The target is a DUF3305 domain-containing protein from Fodinicurvata.

Target sequence: MISTDVRLPLGVVLEKRESRSRWLDHVWRAVEVLPGAPQRDPLGDWVSLGVFDQGERFHAGTLDLELTRKMTDGYRSNISQRTPSVYVVLRQRSTKGGQAPLYPFHVTVCPLEAEFYAVGGEESVEDVPMPEEVIGFVEDYIRRYHEELPFHKRKRGSKERAEKGSFESSQPERPRRDE

Starting binder sequence: MSKREELKDIFILLYLLRGEPLTEEESRMVSEAQVMAFKARRAGDEEFSARFPELLAGMDRLIERIKERKRAEQ

All structures and changes in binding described here were computed predictions, and none was measured.

## Step 1: I63→M

I63→M, in the binder's third helix, was predicted to improve binding. Isoleucine and methionine both lay against W23, on a loop of the target, so the partner did not change. The longer, more flexible methionine may simply have fitted the indole ring better. This variant became the reference.

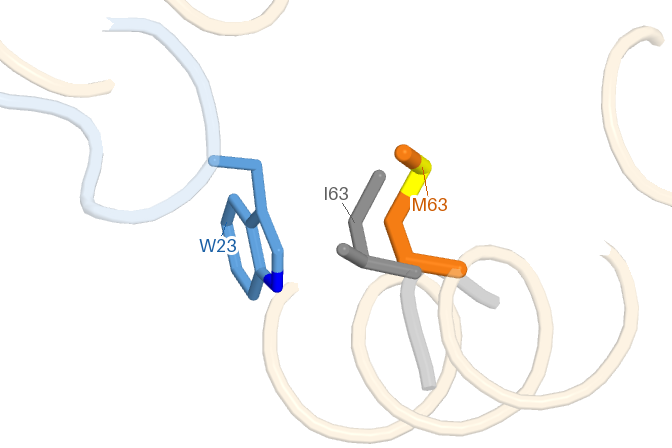
I63→M beside target W23, with the old side chain in gray, the new one in orange and the target in blue. Only one of the repeated predictions is pictured each time, with dashes for its possible hydrogen bonds; the text goes by what most predictions agree on, which may be fewer bonds.

## Step 2: D9→M

D9→M, in the first helix, was predicted to be severely damaging. The aspartate had formed a salt bridge with target R29, hydrogen-bonded to S19 and the backbone of R20, and rested against V27. The variant could not be placed reliably on the target, probably because methionine could not replace that polar network. D9 stayed.

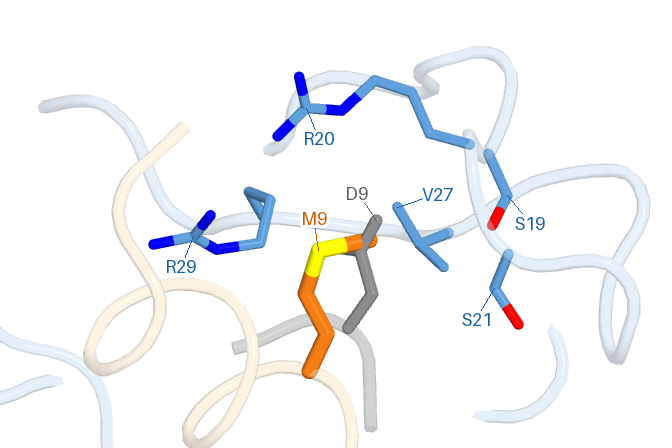
D9→M with target S19, R20, S21, V27 and R29.

## Step 3: L16→H

With L16→H, in the same helix, the modelled interaction got much weaker. Leucine had packed against target Q92 and P101, whereas histidine left the model without a dependable binding arrangement. A flat, polar ring seemed a poor substitute for leucine's shape here, and the mutation was dropped.

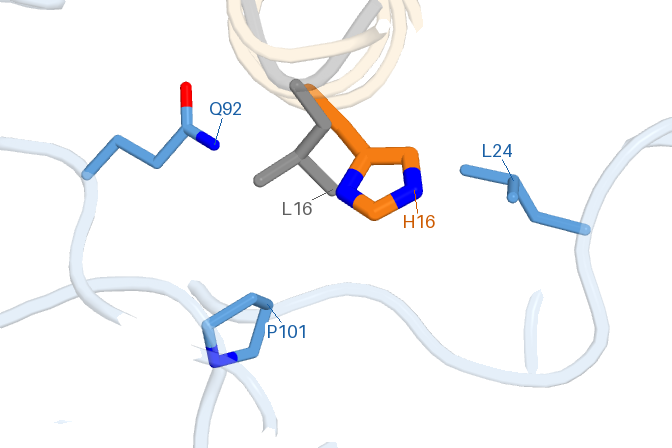
L16→H near target L24, Q92 and P101.

## Step 4: S2→D and F11→I

S2→D and F11→I, made together in the first helix, were computed to be favorable. Serine had only grazed target R20, while aspartate formed a salt bridge with it. Neither residue at binder position 11 made a consistent contact with the target. The new charge pair was the more visible explanation, but the mutations were never separated. Both entered the reference.

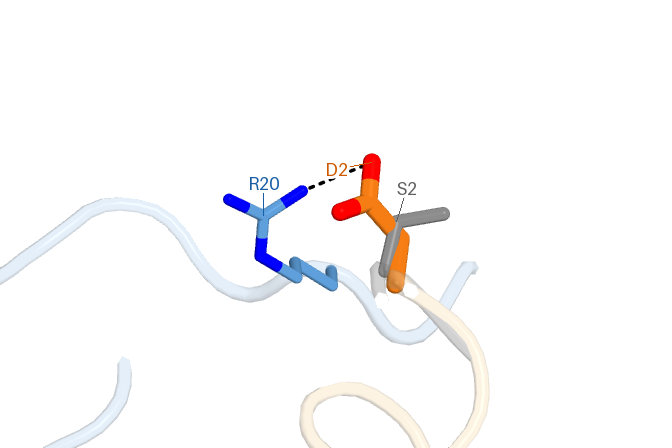
S2→D next to target R20.

## Step 5: L13→K

L13→K was expected to hurt considerably. This first-helix leucine had sat against target W23 and L24. Lysine kept both contacts and even added a hydrogen bond to the W23 backbone. I suspect that the bond could not repay the cost of holding a charge against two hydrophobic residues. Leucine was retained.

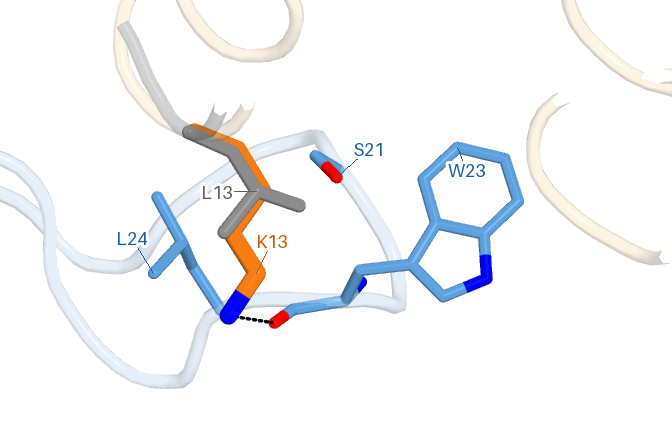
L13→K with target S21, W23 and L24.

## Step 6: R18→N and L56→F

Combining R18→N in the first helix with L56→F in the third was predicted to impair binding sharply. Binder R18 had made only marginal contact with target G121, while L56 had packed against target W23. No trustworthy complex emerged for the variant. Phenylalanine might have crowded the tryptophan, or asparagine might have unsettled the helix, but the pair could not distinguish these possibilities. Neither was kept.

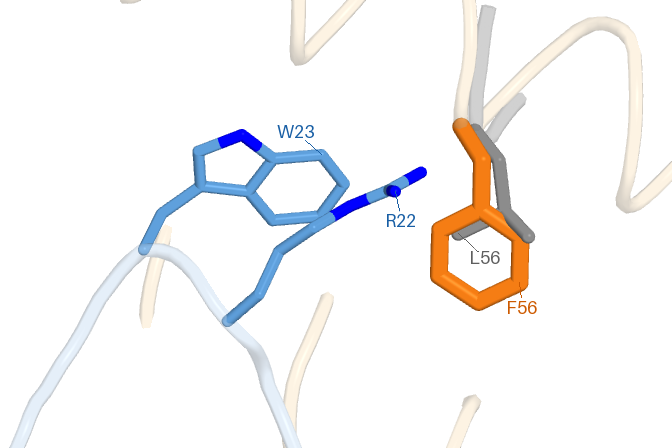
L56→F near target R22 and W23, with the variant superimposed on the earlier design's pose.

## Step 7: E5→Q and K8→R

E5→Q and K8→R, a turn apart on the first helix, were together computed to be unfavorable. Glutamine traded the glutamate's salt bridge with target R29 for a hydrogen bond and leaned on target R20. Arginine, like the lysine before it, lay against the similarly charged R29, but also paired with target E126.

Binder D9 gained a salt bridge with target R17 and lost its packing on S19. Removing a negative charge among these arginines may have outweighed the gains, though neither mutation was tested alone. The reference was unchanged.

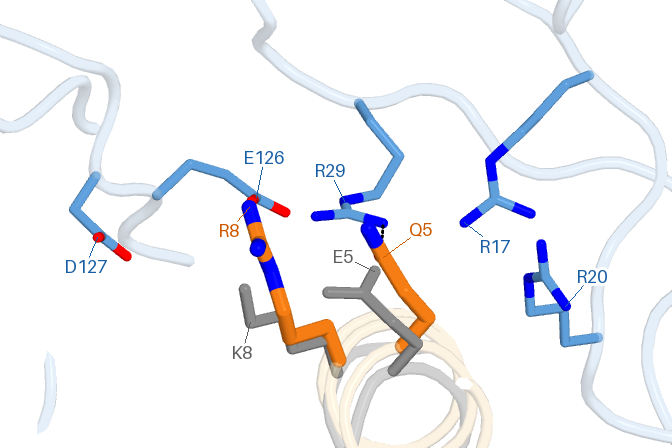
E5→Q and K8→R among target R17, R20, R29, E126 and D127.

## Step 8: Y15→F

Y15→F, in the first helix, was predicted to be advantageous. Tyrosine had packed against target R91, Q92 and E122 through S124, with hydrogen bonds to the backbones of Q92 and E122. Phenylalanine gave up those bonds, kept the one from its own backbone to Q92, and reached target L90 and L102. Without the hydroxyl, the ring apparently settled into a more hydrophobic position.

Elsewhere, binder D60 gained packing on target W23, while binder L13 and D9 lost theirs on W23 and S19, respectively. F15 was carried forward.

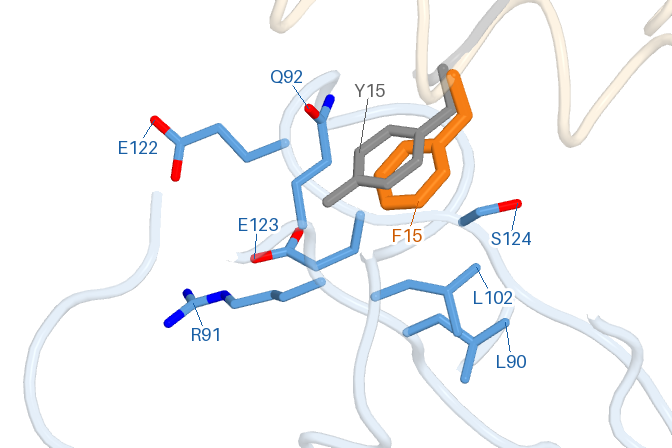
Y15→F with target L90, R91, Q92, L102, E122, E123 and S124.

## Step 9: F38→L

The modelled interaction got stronger with F38→L, in the second helix. Phenylalanine had just brushed target A118, whereas leucine packed against both A118 and V119. The smaller side chain probably sat more easily against this helical patch. Binder D9 also recovered its packing on target S19, and binder D60 lost its packing on W23. L38 joined the reference.

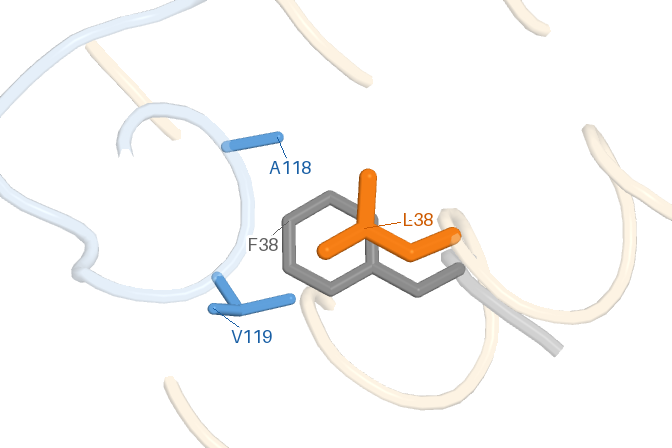
F38→L facing target A118 and V119.

## Step 10: E5→R

E5→R was computed to be strongly unfavorable. In the current reference, this first-helix glutamate bridged target R17 and R29. Arginine lost both salt bridges and put a positive charge close to target R17 and R20, so repulsion was the likely cause. Farther away, binder R41 lost its hydrogen bond to the backbone of target V125. The mutation was discarded.

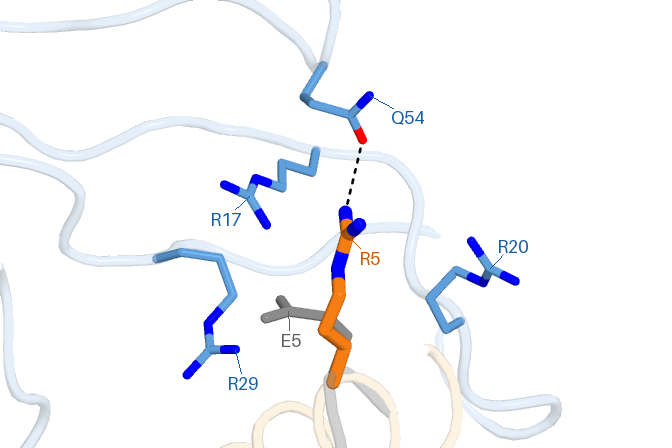
E5→R near target R17, R20, R29 and Q54.

## Step 11: F15→N

F15→N was predicted to impair binding substantially. Asparagine preserved the binder's backbone hydrogen bond to target Q92 and added a bond to the E123 backbone, while binder Q34 bonded to the backbone of target G121. However, all of the ring's packing disappeared, including that on target L90 and L102. Taken with the tyrosine result, this suggested that filling the site mattered more than hydrogen bonding within it. F15 remained.

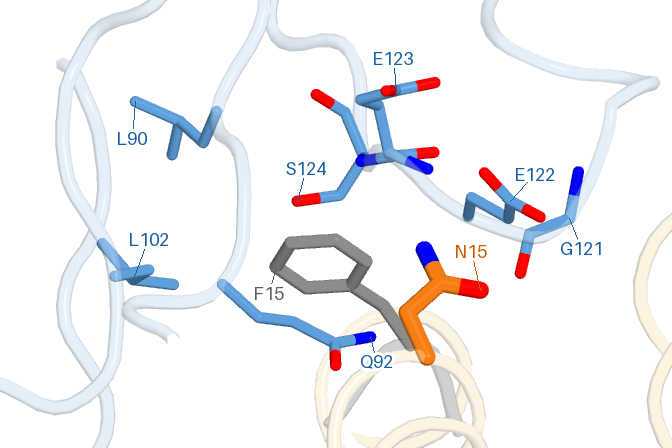
F15→N with target L90, Q92, L102 and G121 through S124.

## Step 12: R18→H

R18→H was predicted to be tolerated, leaving binding essentially unchanged. Arginine by now rested against target G121, and histidine touched both G121 and E122. The extra contact brought no evident benefit, and the arginine's charge seemed dispensable. The reference kept R18.

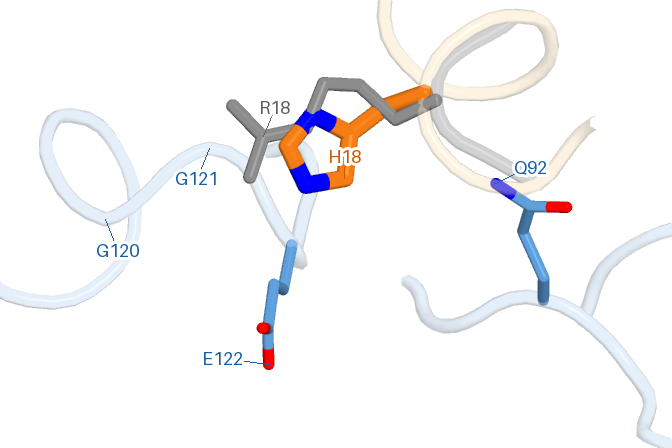
R18→H beside target Q92, G120, G121 and E122.

## Step 13: E5→W

E5→W was expected to hurt badly. Tryptophan removed the carboxylate that had paired with target R17 and R29, and the binder's position became uncertain. Bulk may have contributed, but loss of negative charge was common to every substitution tried here. E5 was left in place.

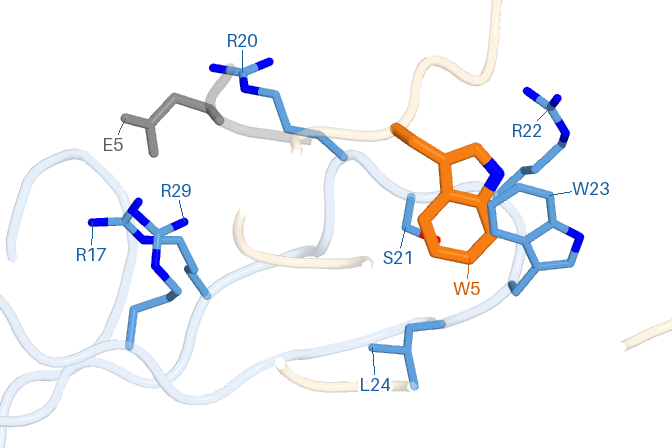
E5→W with target R17, R20 through L24 and R29, the variant overlaid on the earlier design's pose.

## Step 14: D60→L

D60→L, in the third helix, made the modelled interaction far weaker. Aspartate had formed a salt bridge with target R22 and a hydrogen bond to W23, while leucine only packed against W23.

Binder E6 took over both polar contacts but lost its packing on target R20. Binder M1 now touched target S21, and binder E5 lost its bridges to target R17 and R29. D60 therefore seemed to help hold the target loop in register with the binder, and it was retained.

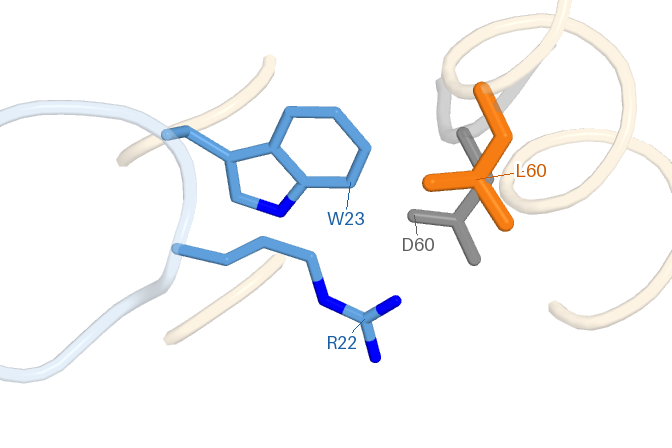
D60→L next to target R22 and W23.

## Step 15: L16→I

L16→I was predicted to be highly damaging. Isoleucine still touched target P101 but no longer reached Q92. Binder F15 also lost contact with target E122, and binder L38 came away from A118 and V119, although binder D60 regained packing on W23. As with histidine, the result suggested that this site needed leucine's particular shape, since hydrophobicity alone was insufficient. The mutation was not adopted.

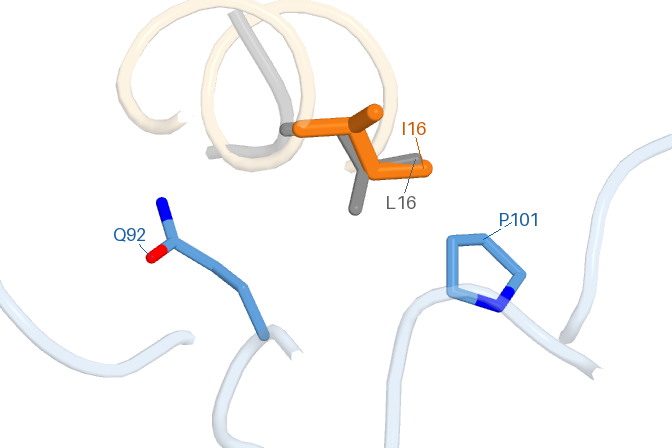
L16→I against target Q92 and P101.

## Step 16: K8→D

K8→D was computed to be very unfavorable. Lysine had lain against target R29 despite their like charges, and aspartate turned that contact into a salt bridge. However, binder E5 lost its bridges to target R17 and R29 and moved to R20. Binder D9 gained a bridge to R17 but lost its hydrogen bond to target S19. An additional acid may have competed for R29 and disrupted the existing network. K8 stayed.

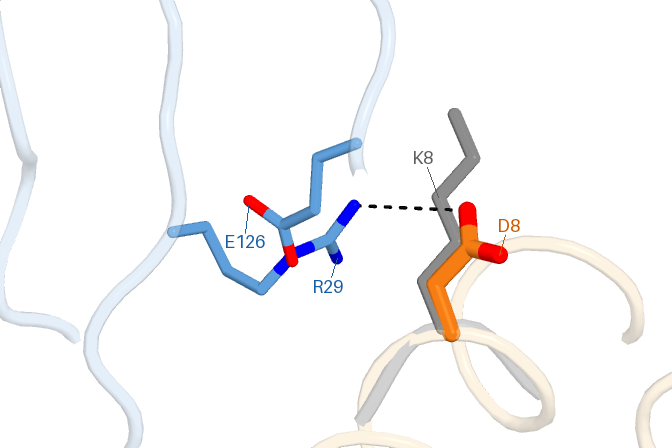
K8→D with target R29 and E126.

## Step 17: G19→L

G19→L, at the end of the first helix, was predicted to impair binding. Glycine had scarcely met target Q92, whereas leucine packed against it. Binder E5 gained contact with target R20, and binder F15 lost contact with E122. These shifts did not clearly explain the result, although glycine's backbone freedom may have suited the helix end. G19 was kept.

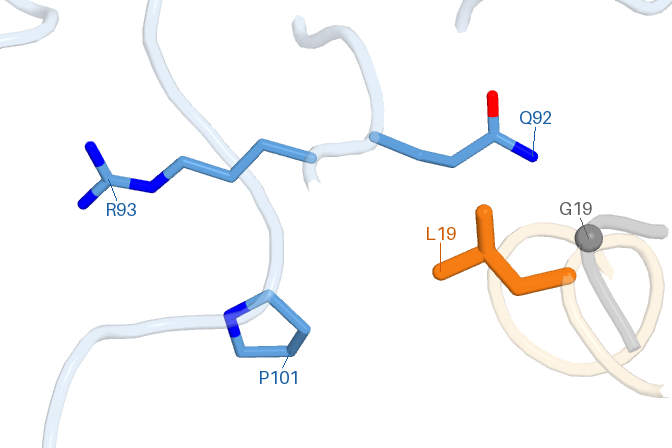
G19→L near target Q92, R93 and P101.

## The final design

The best design was the reference established in step 9, carrying S2→D, F11→I, Y15→F, F38→L and I63→M. It was predicted to bind much better than the starting design, with a confidently modelled interface.

Final binder sequence: MDKREELKDIIILLFLLRGEPLTEEESRMVSEAQVMALKARRAGDEEFSARFPELLAGMDRLMERIKERKRAEQ

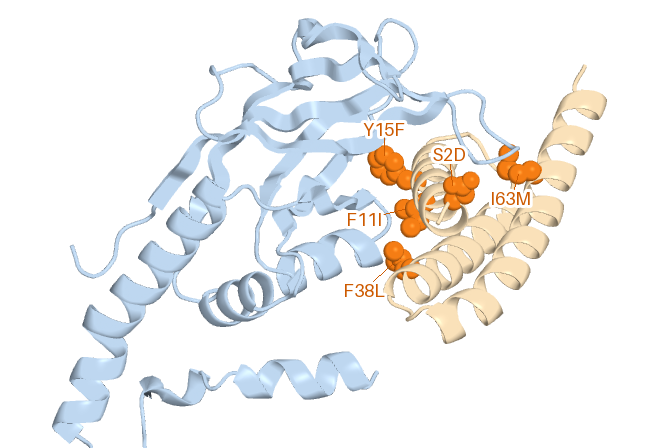
The final complex, with the target in pale blue, the binder in pale orange and the side chains that differ from the start as orange spheres.

## What this target wants

The predictions favored acidic binder residues facing the target's arginines: E5 toward R17 and R29, D9 toward R29 and the S19–R20 loop, and D60 toward R22 and W23. Binder D2 paired with target R20, though its benefit was never isolated.

They also favored well-fitted hydrophobic side chains. Binder I10, L56, M59 and M63 gathered around target W23, with binder L13 on the adjacent L24. Position 15 did best with phenylalanine reaching target L90 and L102, position 16 with leucine against Q92 and P101, and position 38 with leucine against A118 and V119.

The predictions argued against removing the acids at binder positions 5, 9 or 60, adding one at 8, placing lysine at 13 or asparagine at 15, reshaping L16, or enlarging G19. A new hydrogen bond or salt bridge did not help when it came at the expense of hydrophobic fit or the surrounding charge network.